Engineer: What surface does this minibinder cover? Its target is a DUF2513 domain-containing protein from Bacillus.

Target sequence: METLTEREQVTLAYYVQYYLGNDPNDISELHKIMTEGMPSYPSIMEQLTREGLLNGTDAIPSAPVENGGDKITKPMITHKGILYIDNILNIQSYAVEGDKLSYIKNSLLTNNLQLSVGVIAAYVKTAVGIE

Starting binder: HEEEEEERERRERNNMVLYRVIEFLVKKRFRRQVRRESKKILAEHGVELSEEELEELVERAVEDYLEEKKEFLRQLVEAMVGPNEEYEEQ

Backbone model:
């Protein structure tokens, strides 16, 4: 049995955020969730920033970015942070079983998390009385 | 032992926090897609909804979709964080 350390979990959270859309407003919400739920998070964020795995508070928008906003913000996770998580997941897959990294990446990038346009169209048409 | 109980509680709390993160990200991505496609379909059919009506439609679709995908999200989180004490297999 293997569990991730708190620093690995924080880095993984922003890894997933990056692959699911890398929306700057998501960075601030993740920061809020982890601040509220993980007492060690502030010191872990400082450590990860110092090590270059995350960009830290520089990546957190100072104000909400509107849909279609013009501001360019850096991603929270750095390239080094991505490789850190990739390596950890490869090591766990090797040590325990299967290709865990491939499973996670496929799950993040596949259409399993997307609705088809047809399903949305049927739902909308039914809800508003079309067809 | 008291130290083992504290470590178990910390691990369970951290797993819940990560689950909340994943759920938030998936919900937001899906909500954005539903909103965008709904607007296109409504415009194609000449239907106008108030902002409140559109948000209600979108929220209901998001809730139905997340309920359908709930087990997949649990499996994804478990694959990412590894098993806790309930998932020991070796």

Analyst: It covers a broad, largely hydrophobic surface. The binder's first helix runs across target Val16, Leu30, Ile33 and Met34 and on to Ile120, Val124 and Val128. Its second helix lies against target Tyr123, Leu115 and Tyr103. All structures and binding shifts here are computed, and no measurement has confirmed them.

Engineer: The starting binder is our parent sequence. What happens with Leu49Phe in the connecting loop and Tyr65Val in the second helix?

Analyst: The pair is predicted to be tolerated, with no gain. Phenylalanine rests on target Val128 as leucine did. Valine still touches target Leu115 but lacks tyrosine's hydrogen bond to the target's Asn112 backbone, which suggests that bond is dispensable.

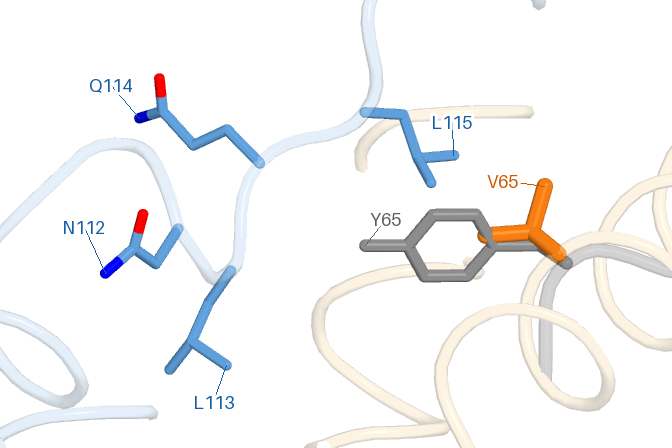
Tyr65Val near target Asn112 and Leu115, with the old side chain gray, the new one orange and target residues blue. Throughout, dashed lines are the polar contacts of just the one model drawn; only those that persist from model to model count as bonds in the text.

Engineer: And Leu42Val with Leu57Ile, one in each helix?

Analyst: Computed binding stays about level. The shorter Val42 leaves target Val128 and only grazes Val124, while Ile57 keeps target Val124 and adds Ala127. One hydrophobic contact may offset another.

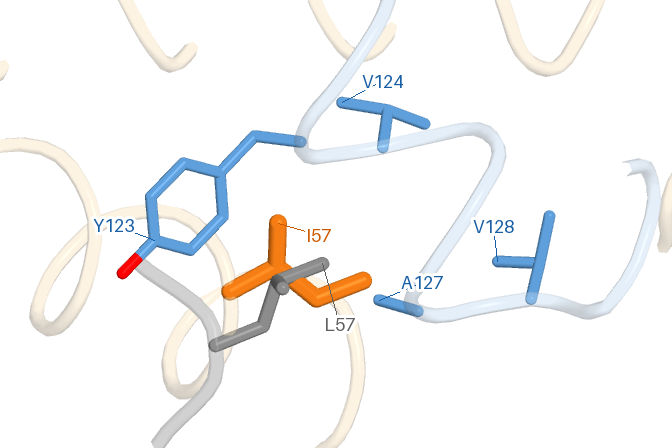
Leu57Ile beside target Val124 and Ala127.

Engineer: How do Leu25Ser and Glu37Ala fare in the first helix?

Analyst: Predicted affinity falls, so we keep the parent sequence. Leu25 nestles among target Val16, Gln17, Leu20, Asp26 and Leu30, whereas small, polar serine reaches only Leu20. Ala37 still meets target Ile120. Emptying the space around Leu25 is the likelier cause, though the changes come together.

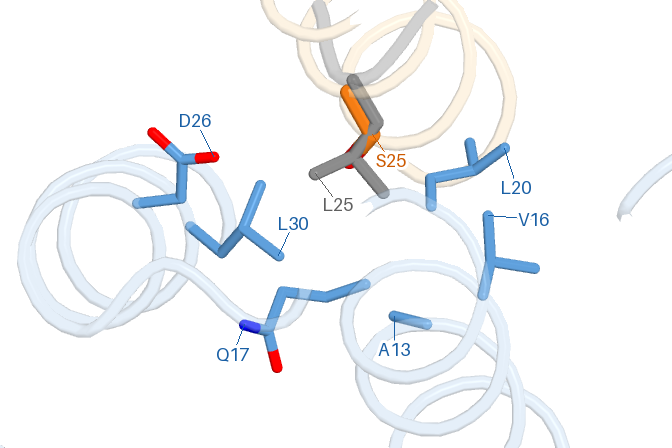
Leu25Ser among target Val16, Gln17, Leu20, Asp26 and Leu30.

Engineer: What about Leu73Val, in the second helix?

Analyst: It is neutral by the score. Leucine only brushes target Leu113 and valine makes no lasting contact, so there seems little to lose.

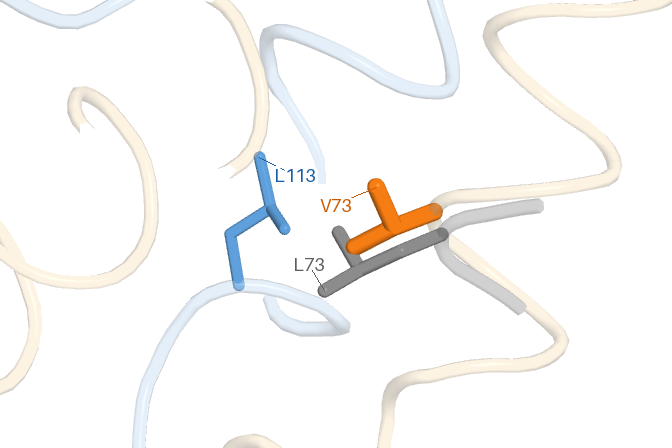
Leu73Val near target Leu113.

Engineer: Suppose the first helix takes Arg13Phe and Val21Ala.

Analyst: That mutant underperforms in silico. Arg13 skims target Gly37 and Pro39, and phenylalanine finds no stable partner. Val21 sits against target Leu30 and Ile33, but alanine retains only Leu30. Thinner hydrophobic packing is a plausible cause, though an unpartnered aromatic ring could also contribute.

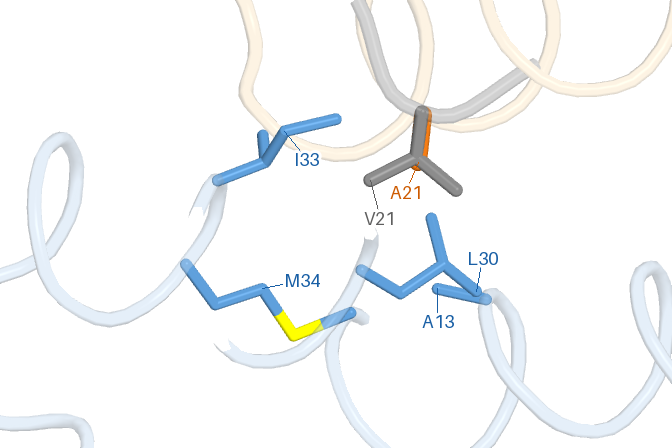
Val21Ala beside target Leu30 and Ile33.

Engineer: What comes of Ser38Tyr in the first helix with Leu57Ser in the second?

Analyst: Predicted affinity hardly moves. Ser38 is only just within reach of target Ile120 and Val124, whereas tyrosine lies against Tyr123 and Val124. Ser57 gives up leucine's contact with target Val124, so the new ring may be covering the vacated surface.

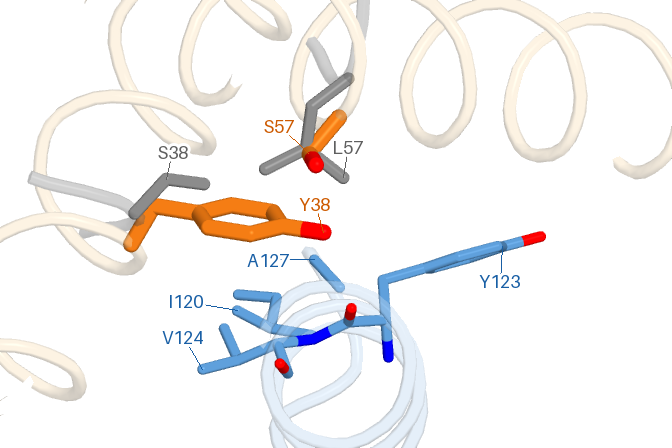
Ser38Tyr and Leu57Ser around target Tyr123, Val124 and Ala127.

Engineer: And Arg11Ser, early in the first helix?

Analyst: It is predicted to be tolerated. Arginine leans on target Thr3 and serine lets go, so this peripheral contact appears to matter little.

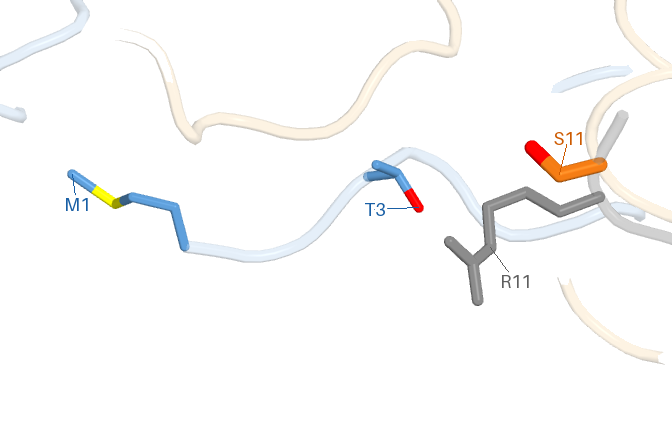
Arg11Ser near target Met1 and Thr3.

Engineer: How does nearby Arg13Gln do on its own?

Analyst: It ties with the parent sequence in silico. Glutamine's amide hydrogen-bonds to the backbone of target Gly37, which arginine merely skimmed. An exposed hydrogen bond competes with water, which may explain the lack of benefit.

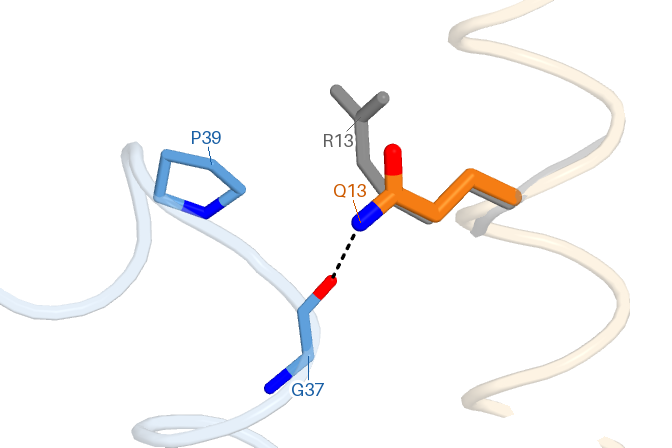
Arg13Gln beside target Gly37 and Pro39.

Engineer: What if Leu57Ser is paired with Leu76Phe, both in the second helix?

Analyst: Computed binding is essentially unchanged. Phe76 keeps leucine's contact with target Ser107 and extends to Leu108, while Ser57 again loses target Val124. Position 57 seems forgiving, although each serine mutant carries a larger side chain elsewhere that could compensate.

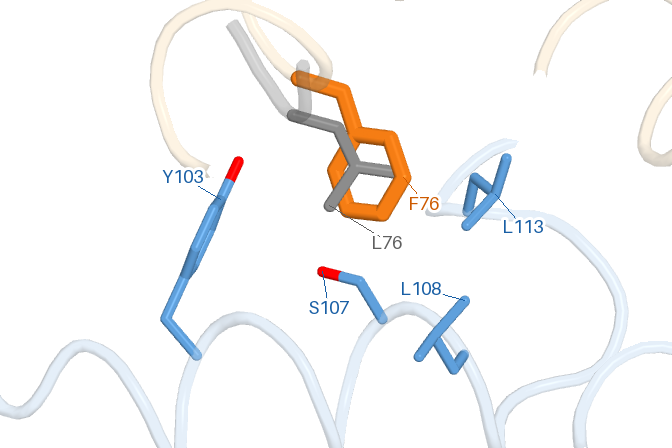
Leu76Phe beside target Ser107 and Leu108.

Engineer: What does Tyr65Phe do in that helix?

Analyst: Predicted affinity rises, and this mutant becomes the parent sequence. Tyrosine touched target Leu115 and hydrogen-bonded to the Asn112 backbone. Phenylalanine lies among target Leu115, Val119, Ile120 and Tyr123, while binder Lys69 takes over the bond to Asn112. Without its hydroxyl, the ring can probably settle into this hydrophobic pocket. The earlier valine was also nonpolar, but reached only target Leu115.

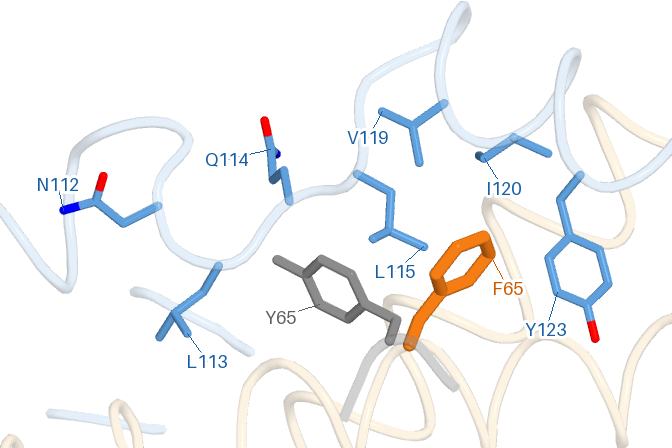
Tyr65Phe with target Asn112, Leu115, Val119, Ile120 and Tyr123.

Engineer: With Phe65 in place, what about Arg20Gln in the first helix and Gln90Asp at the C-terminus?

Analyst: The mutant is comparable by the score, so neither change is kept. Arg20 rests on target Ile33 and forms a salt bridge with Glu36, while glutamine loses the bridge and nearly leaves Ile33. Neither residue at position 90 holds onto the target. The charge pair appears optional.

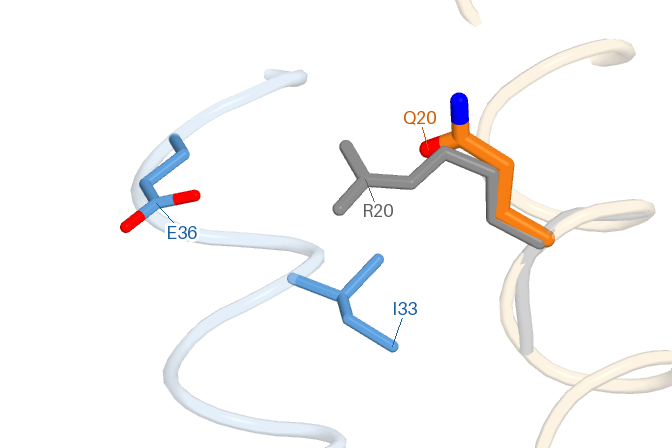
Arg20Gln near target Ile33 and Glu36.

Engineer: And Leu18Met with His45Tyr, toward opposite ends of the first helix?

Analyst: Computed binding goes up, and both join the parent sequence. Flexible methionine keeps leucine's contact with target Ala13 and adds Gln9. Histidine met target Ile130; tyrosine does too, and also lies along target Lys125 and hydrogen-bonds to it. Lysine suits such a partner, offering a hydrocarbon stem for the ring and an amine for the hydroxyl. Either change, or both, could supply the gain.

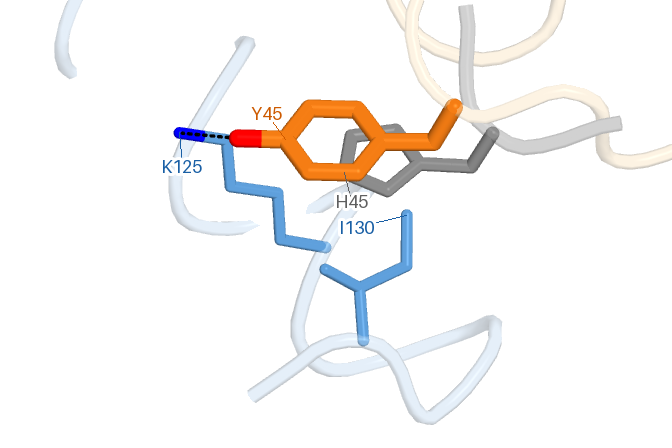
His45Tyr beside target Lys125 and Ile130.

Engineer: From there, what follows from Tyr45Phe plus Ala79Gly, late in the second helix?

Analyst: The combination is predicted to be damaging and is dropped. Phe45 keeps the packing on target Lys125 and Ile130 but cannot make the hydrogen bond. Gly79 loses alanine's contacts with target Tyr103 and Ile104, though its backbone bonds to Lys100. Glycine also tends to destabilize helices. The cost could come from either site.

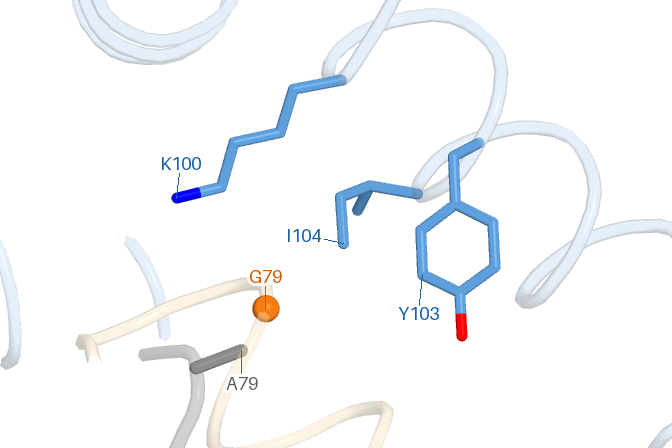
Ala79Gly near target Lys100, Tyr103 and Ile104.

Engineer: How about Phe30Tyr, midway along the first helix?

Analyst: Predicted affinity holds steady. Phenylalanine sits on target Gln114 and Leu115; tyrosine sits on Leu113 and Leu115 and hydrogen-bonds to the Leu113 backbone. Binder Gln33 meanwhile loses its bond to the target's Leu115 backbone, so this looks like an even trade.

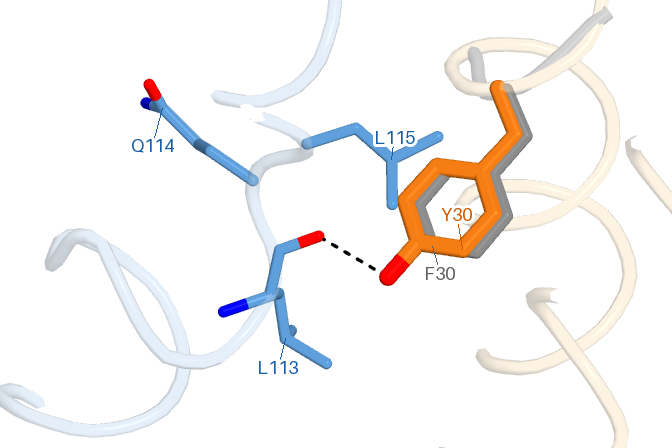
Phe30Tyr beside target Leu113, Gln114 and Leu115.

Engineer: What do Val26Leu in the first helix and Ala79Glu in the second give?

Analyst: They leave computed binding about where it was. The longer Leu26 makes firmer contact with target Leu113. Glu79 keeps target Tyr103 and exchanges Ile104 for Lys100. Binder Arg29 and Gln33 lose their hold on target Gln114, possibly cancelling any benefit.

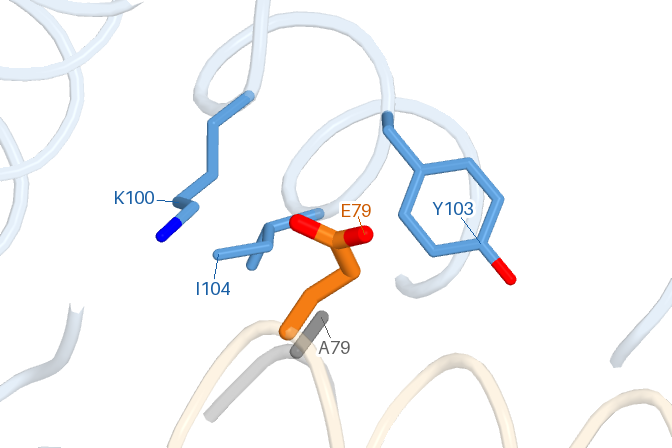
Ala79Glu near target Lys100, Tyr103 and Ile104.

Engineer: And Ile22Leu in the first helix?

Analyst: It makes no clear difference in silico. Both isomers rest on target Val16, which apparently accepts either branching pattern.

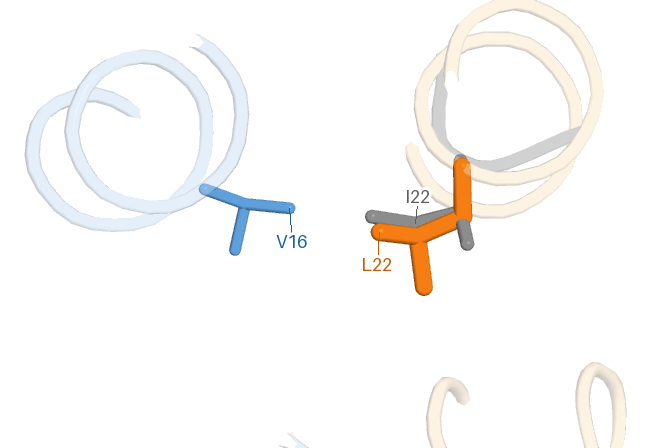
Ile22Leu beside target Val16.

Engineer: What if Ala79Glu comes with Val17Thr, in the first helix?

Analyst: That is predicted to be tolerated, and the parent sequence stays. Threonine, shaped much like valine, keeps target Met34 and Gly37, swaps Met38 for Ile33, and hydrogen-bonds to the Gly37 backbone. Here Glu79 retains target Tyr103 and Ile104 and forms a salt bridge with Lys100. The cost of stripping water from these polar groups may offset their new bonds.

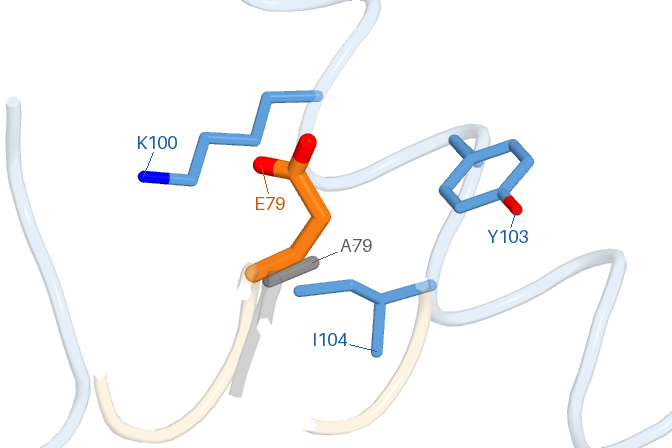
Ala79Glu with target Lys100, Tyr103 and Ile104.

Engineer: What happens with Phe65Leu in the second helix?

Analyst: It is inferior by the score, so Phe65 remains. Leucine keeps target Leu115 but loses Val119, Ile120 and Tyr123, echoing the short reach of valine. Hydrophobicity alone seems insufficient: the pocket appears to need a broad, nonpolar ring to span it.

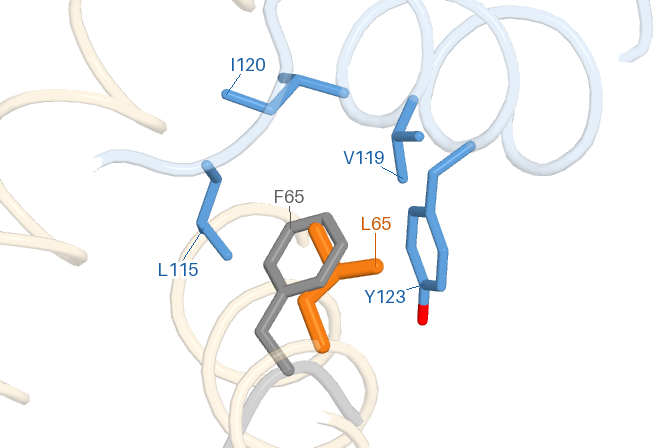
Phe65Leu among target Leu115, Val119, Ile120 and Tyr123.

Engineer: Which design comes out best overall?

Analyst: The one carrying Leu18Met, His45Tyr and Tyr65Phe. Its predicted binding is far better than the starting binder's, and its interface is modelled with confidence.

Final binder: HEEEEEERERRERNNMVMYRVIEFLVKKRFRRQVRRESKKILAEYGVELSEEELEELVERAVEDFLEEKKEFLRQLVEAMVGPNEEYEEQ

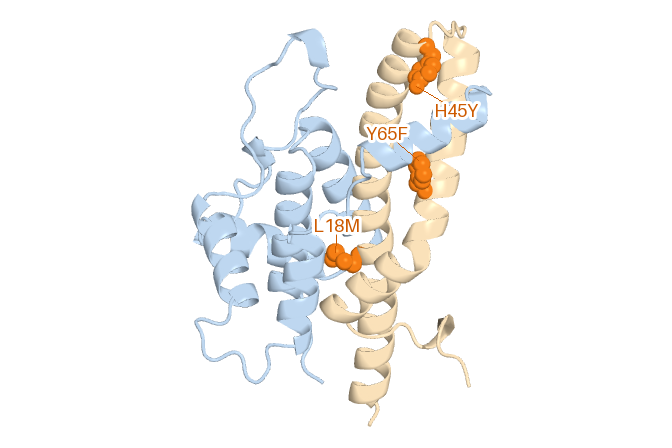
The final complex, with the target pale blue, the binder pale orange and side chains that differ from the start as orange spheres.

Engineer: So what does this target want from a binder?

Analyst: The predictions favor well-fitted hydrophobic packing. The clearest case is phenylalanine at binder position 65, spanning target Leu115, Val119, Ile120 and Tyr123. They also favor Met18 against target Gln9 and Ala13 together with Tyr45 against target Lys125 and Ile130. Binder Val21 and Leu25 appear to anchor the patch around target Leu30, and position 79 seems to need a side chain on target Tyr103, with alanine or glutamate serving. Those readings rest on paired changes.

The predictions argue against tyrosine or a smaller aliphatic residue at binder position 65, and suggest avoiding small side chains at 21 and 25, or glycine at 79 combined with loss of the Tyr45 hydroxyl. Binder positions 11, 20, 57 and 73 look permissive, and the polar bonds added at 13, 17, 30 and 79 bring no clear predicted gain.